How does a binder grip a surface where charged and oily side chains lie side by side? Covering the oily ones releases water favorably, but burying a charge without a partner is costly. That is the problem posed by our target, a resolvase/invertase-type recombinase catalytic domain-containing protein from Nocardia.

The target sequence is: MTSPHPAARATSGVPDPYRADTRARPHRVKLPPLCYGYVRTDLIDTDRIGEFDEELALIARVQFGHELAGVFHEPPPQNCQLPPALVCLATECARAEANMILTPVGHLSGLAVARMSILDYLAAKTPAHVIEIRMTT

The starting binder is this nanobody: QVQLVETGGGLVQPGGSLRLSCTASGFTSSSRPYTWYRQAPGKQRELVAVIGSLFGYINYTDSVRGRFTISRDNTKNMVYLQMNSLKPEDTAVYYCNVNSGKSWGQGTQVTVSS

Modelled complex:
């Protein structure tokens, strides 16, 4: 059913600081809050995927103090099912205990599955809060 | 591949104003975020202001908010930093960056001194 897709990560690099420290880890283990992005490729010029990823990473870092660990790029959606990159996003957010998902306004809408159902699915499967970023007109 | 040239620095008195420019040259294929950084003597480079294009994102470090204004002209691939009410602690070399960590210009010196 679900296929593991390691290429769904556009950027990685969650730091693993403090591995060399054998002392008690609560004082030394301070990981940045993790964030993932979600971008639908059918709603953008695919030549501009890198630009979307870059500005999402900027927003995550500067406004929210989060590390954008990766962006899931949804291929054009197929009929009557959860989008496969969305499912991979949820799986990774659950595994990594991600705090936040960034997505452009509209990218969770207009699918066979209603936006509120997608939000319920992400809330049930992940600890992450969804933040929708309005694009300029 | 993209080269950045910062201009507009100089010596000003406290309370004065300067307008910095970041000119991109070479090939440009996209509307990319720009960031202004500054580096004071003996200090690490710090973020000053950011401007995006696709989301219209703008933000500032707290110490310059309300005094500095970042803007861009996409048709010329130029980014500006209007700096008002300058203080001695704004003294630094100012850099712009199109692609974080990879595309640095030479910077432009801003000195705020009586």
């Amino acid at each position: 059913m679900t296929s593991p897709h390691p290429a769904a990560r556009a950027t990685s690099g969650v730091p693993d600081p403090y591995r060399a420290d054998t002392r008690a880890r609560p004082h030394r283990v301070k990981l940045p809050p993790l964030c993932y992005g979600y971008v639908r490729t059918d709603l953008i010029d695919t030549d501009r995927i890198g630009e979307f990823d870059e500005e999402l990473a900027l927003i995550a870092r500067v406004q929210f103090g989060h590390e954008l660990a990766g962006v899931f790029h949804e291929p054009p959606p197929q009929n009557c099912q959860l989008p496969p990159a969305l499912v991979c996003l949820a799986t990774e957010c659950a595994r990594a205990e991600a705090n936040m998902i960034l997505t452009p306004v509209g990218h969770l809408s207009g699918l066979a599955v209603a936006r509120m159902s997608i939000l319920d699915y992400l809330a049930a499967k992940t600890p992450a809060h969804v933040i929708e970023i309005r694009m300029t007109t | 591949q993209v080269q950045l040239v910062e201009t507009g620095g100089g010596l000003v008195q406290p309370g004065g104003s300067l307008r910095l420019s970041c000119t991109a040259s070479g090939f440009t294929s996209s509307s990319r975020p720009y960031t202004w950084y500054r580096q004071a003597p003996g200090k690490q480079r710090e973020l000053v202001a950011v401007i995006g294009s696709l989301f219209g994102y703008i933000n500032y470090t707290d110490s310059v908010r309300g005094r500095f204004t970042i803007s861009r002209d996409n048709t010329k691939n130029m980014v500006y930093l209007q700096m008002n009410s300058l203080k001695p602690e704004d003294t630094a070399v100012y850099y712009c960056n199109v692609n974080s960590g990879k595309s640095w210009g030479q910077g432009t010196q801003v000195t705020v001194s009586s």

Numbering runs sequentially along each chain, not by an antibody scheme. All structures and binding changes here are computed, not measured in the lab. Each trial modifies the best design so far, called the reference.

We begin with S30->K/L54->D. In the binder's CDR1 loop, S30 has no steady contact, while L54 in CDR2 lies against target R48, E51 and F52. Is predicted binding stronger or weaker? Neither; it is about equal, and the starting design stays. The pose shifts, K30 pairs with target E51 and D54 with target R48, and binder R32 loses its salt bridge to target E54. The new charge pairs may offset what is lost.

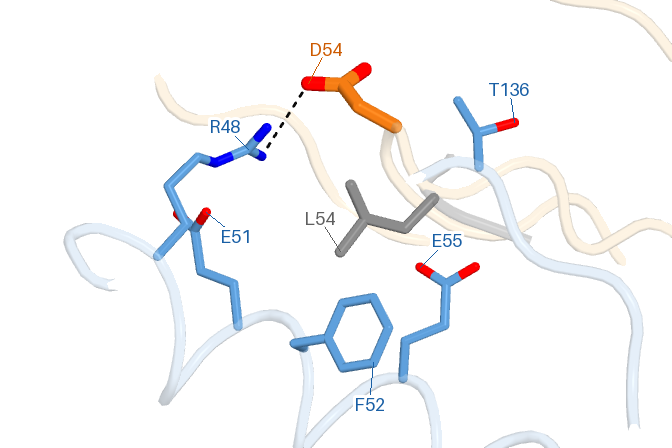
L54->D, with the old side chain gray, the new one orange, and target R48, E51, F52 and E55 blue. The close-ups each come from a single predicted structure, whose polar contacts are dashed; the text follows the consensus of the predictions, so the two can differ.

In T35->V/S53->N, CDR1's T35 grazes target L58, and CDR2's S53 hydrogen-bonds through its backbone to target E55. Should this variant bind worse than the reference? No, it is predicted to bind better, and both substitutions carry forward. Both positions keep their contacts, while N99 in CDR3 now reaches target L58. The benefit may be indirect, and neither substitution can claim it alone.

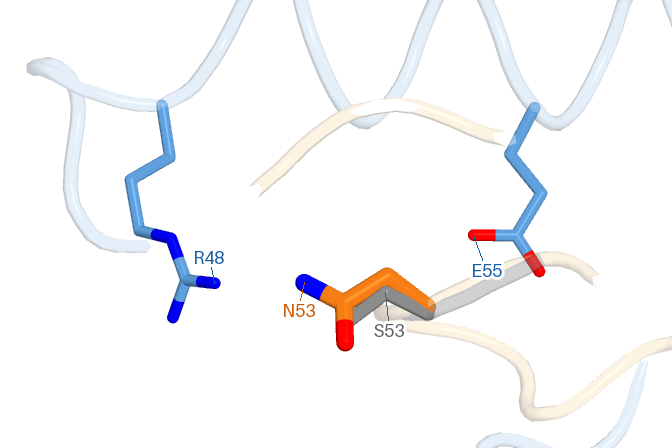
S53->N near target R48 and E55, with the old binder laid onto the new pose.

Take P33->Y/G56->H. P33 in CDR1 rests on target E54, E55 and L58, and the backbone of G56 in CDR2 bonds to target E55 and T136. Do we expect better or worse binding? Worse; predicted binding drops, and the reference stands. Y33 retains only target L58, H56 leans on target T136, and binder R32 loses its salt bridge. Added bulk may unsettle the loops.

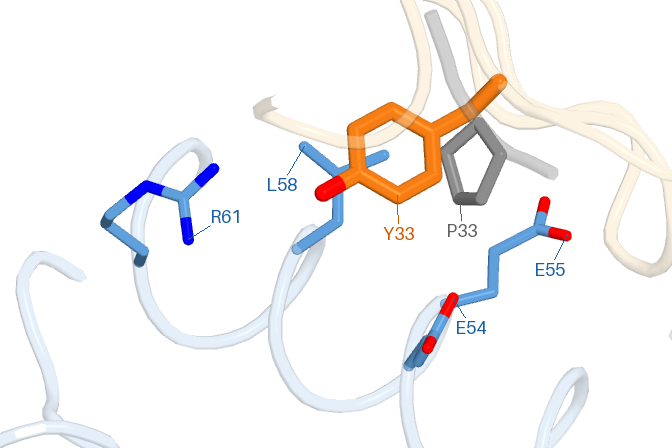
P33->Y beside target E54, E55, L58 and R61.

S31->T adds a methyl group to a CDR1 residue that hydrogen-bonds to target E51. How would you rate it? Most likely neutral, by prediction, and it is not kept. T31 makes the same contacts, presumably because the hydroxyl survives.

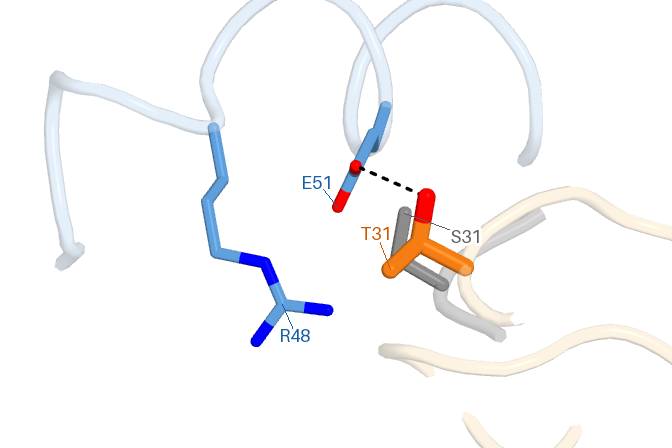
S31->T beside target R48 and E51.

G52->P/Y57->N alters two CDR2 residues. G52 brushes target E55, while Y57 spreads over target L58, I59, V62 and Q63. Which word fits the modelled binding, stronger or weaker? Weaker by far, and the pair is dropped. No reliable pose emerges, so contacts cannot explain it. Proline may distort the loop, the ring may be missed, or both.

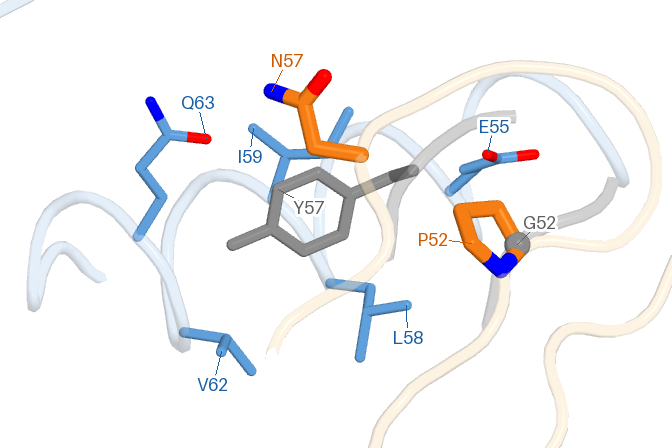
G52->P/Y57->N laid onto the earlier design's pose, near target E55, L58, I59, V62 and Q63.

G52->A/F55->Q changes that same glycine along with CDR2's F55, which nestles among target F52, E55, L56, I59, P104, I133 and M135. Should binding suffer? Yes, it is predicted to be far worse than the reference, which stays. The variant cannot be placed with confidence. A polar amide probably suits this oily pocket poorly, although the alanine may contribute.

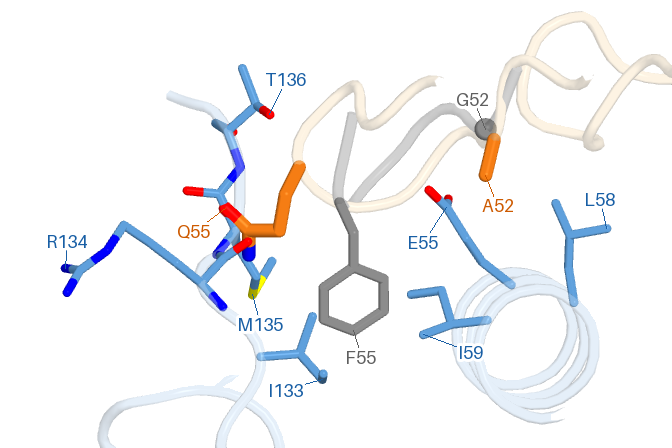
G52->A/F55->Q laid onto the earlier design's pose, near target E55, I59, I133 and M135.

L54->F puts a ring where leucine touches target R48, E51 and F52. Does it bind better or worse? Better; predicted binding improves, and this becomes the reference. F54 keeps those neighbors, and its backbone now bonds to that of target T136. The broader side chain may seat the loop more favorably.

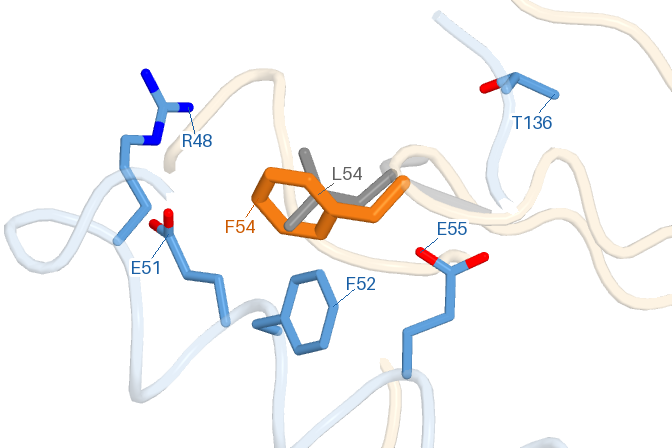
L54->F among target R48, E51, F52, E55 and T136.

Now consider F54->M/Y57->N, replacing that new ring and the tyrosine lying along target I59, V62 and Q63. What rating does the pair deserve? Most likely harmful, with a large predicted loss, so it is set aside. M54 gives up target E51, and N57 keeps target I59 and a hydrogen bond to Q63 but loses V62. Reduced coverage of the helix is a plausible cause, though we cannot apportion the blame.

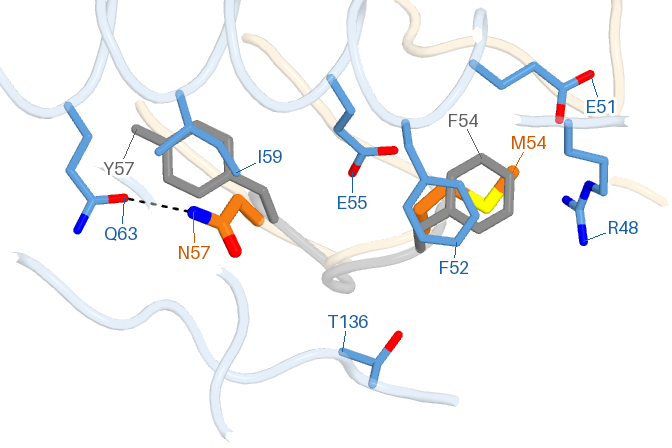
F54->M/Y57->N with target R48, E51, F52, I59 and Q63.

In S31->T/G56->E, binder S31 hydrogen-bonds to target R48 and E51, while G56 now only skims target E55 and T136. Would the variant hold more tightly or more loosely? More tightly, the prediction says, and both substitutions are kept. T31 makes only faint contact, but E56 forms a salt bridge and a backbone hydrogen bond with target R134 and lies against M135 and T136. Since S31->T alone is neutral in an earlier reference, the glutamate probably supplies the gain.

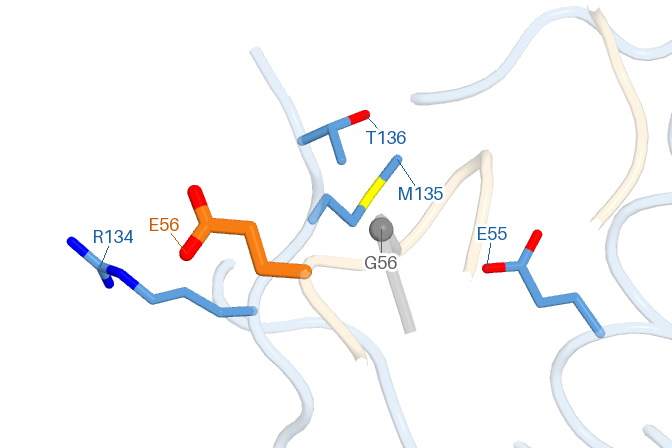
G56->E beside target E55, R134, M135 and T136.

G52->M/F55->L enlarges the glycine beside target E55 and trims the ring in the oily pocket. Stronger or weaker? Weaker, as modelled, so the reference holds. L55 reaches the same pocket residues, M52 presses on target E55, L58 and I59, and the pose shifts. Methionine may displace the loop, or leucine may fill the pocket less fully.

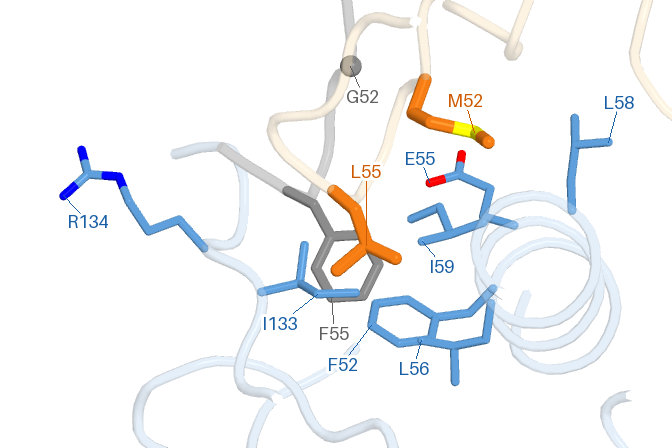
G52->M/F55->L among target F52, E55, L56, L58, I59 and I133.

F54->N puts a small amide where the ring covers target R48, E51, F52 and E55. Should this bind worse than the reference? Yes, far worse by prediction, and it is discarded. There is no dependable pose to inspect. Perhaps asparagine offers neither the ring's packing nor the charge pairing that aspartate makes here.

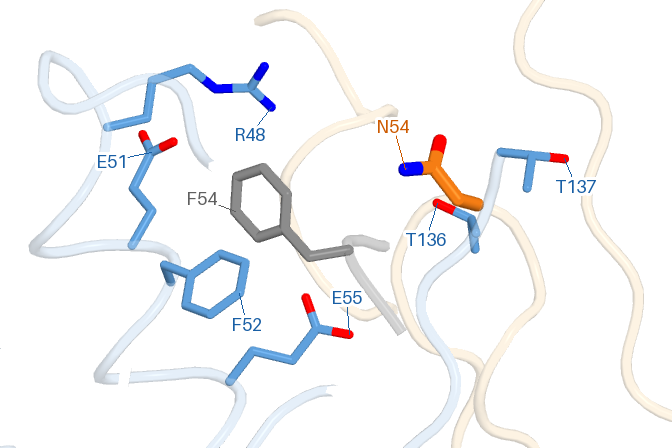
F54->N laid onto the earlier design's pose, near target R48, E51, F52 and E55.

F54->N/S100->F repeats that substitution and adds a ring in CDR3, where S100 scarcely reaches target E54. Better or worse than the reference? Much worse; predicted binding drops steeply, and neither is kept. Again no trustworthy pose appears, suggesting that a ring in CDR3 cannot replace the one in CDR2.

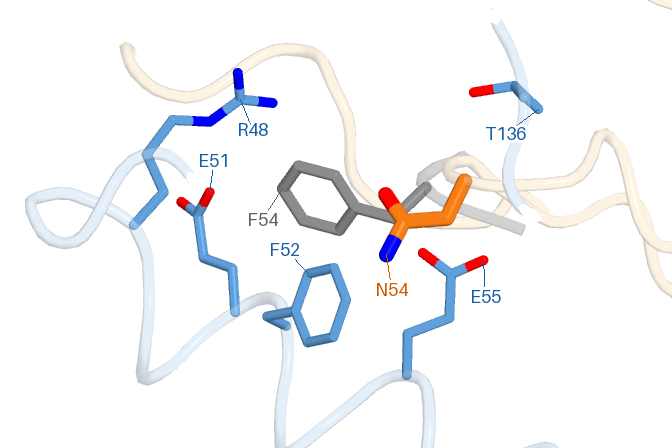
F54->N in the double variant, laid onto the earlier design's pose near target R48, E51, F52 and T136.

F54->L restores the original leucine against target R48, E51, F52 and E55. How do you rate the reversal? Most likely neutral for predicted binding, so F54 stays. L54 touches target E51 and F52 and keeps the backbone bond to target T136. With E56 now securing the loop, the ring may matter less than before.

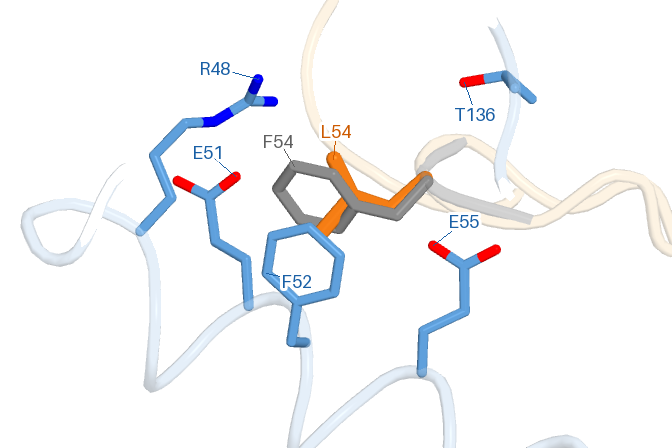
F54->L among target R48, E51, F52, E55 and T136.

In P33->A/Y57->F, the proline touches target E55 and L58, and the tyrosine contacts target I59 and Q63, hydrogen-bonding to the latter's backbone. Is the expected grip tighter or looser? Tighter, and this becomes the reference. A33 keeps target E55, while F57 loses the hydrogen bond but covers target L58, I59, V62 and Q63. Binder R32 also pairs with target E51, though it nears the like charge of target R48. Wider nonpolar contact and a resettled CDR1 could each help.

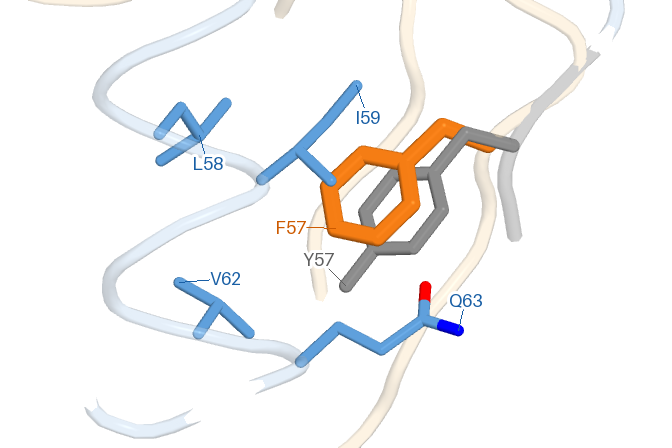
Y57->F along target L58, I59, V62 and Q63.

N53->S/F54->W changes two residues whose backbones bond to target E55 and T136, with F54 also covering target R48, E51 and F52. Should binding be worse? No, it is predicted to be about the same, and the reference remains. The backbone bonds persist, and W54 retains target R48, F52 and E55 but not E51. The larger ring apparently fits without a clear advantage.

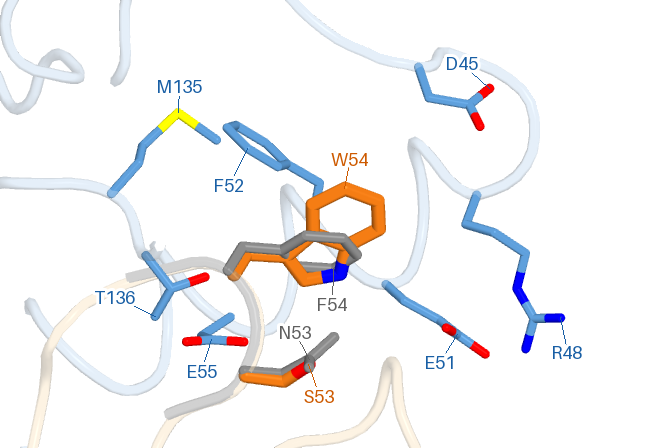
N53->S/F54->W near target R48, E51, F52, E55 and T136.

V35->I/F55->V lengthens the valine touching target L58 and shrinks the residue filling the oily pocket. Better or worse? Worse; predicted binding falls, and the pair is dropped. I35 still meets target L58, but V55 packs against only target I59 and I133. An underfilled pocket is the likely reason, though this trial does not isolate it.

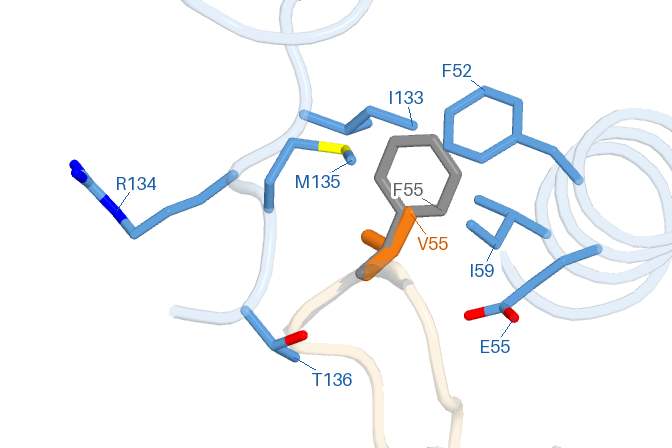
F55->V among target F52, E55, I59, I133 and M135.

The best design overall carries S31->T/P33->A/T35->V/S53->N/L54->F/G56->E/Y57->F. It is predicted to bind far better than the start, with a confidently modelled interface.

Its sequence is: QVQLVETGGGLVQPGGSLRLSCTASGFTSSTRAYVWYRQAPGKQRELVAVIGNFFEFINYTDSVRGRFTISRDNTKNMVYLQMNSLKPEDTAVYYCNVNSGKSWGQGTQVTVSS

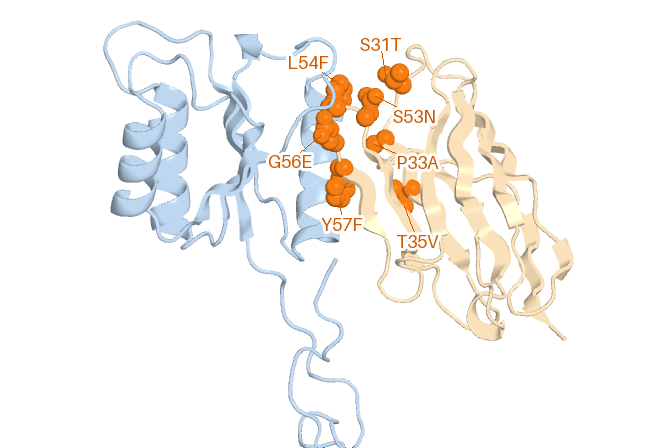
The whole final complex, with the target pale blue, the binder pale orange, and side chains that differ from the start as orange spheres.

So what does this target want? The predictions favor an interface carried by CDR2, whose backbone bonds to target E55, R134 and T136. They favor phenylalanine at binder position 55 for the oily pocket, and another at 57 along the target helix from L58 to Q63. Binder position 54 suits a large nonpolar side chain, with phenylalanine, leucine and tryptophan comparable in the later designs, and position 56 suits a glutamate facing target R134. In support, the binder's small A33 and V35 rest on the helix, and R32 pairs with target E51.

The predictions argue against asparagine at binder position 54. They also discourage replacing the binder's G52, shrinking F55, putting asparagine at 57, or adding bulk at 33 and 56 together, though those warnings all rest on paired substitutions.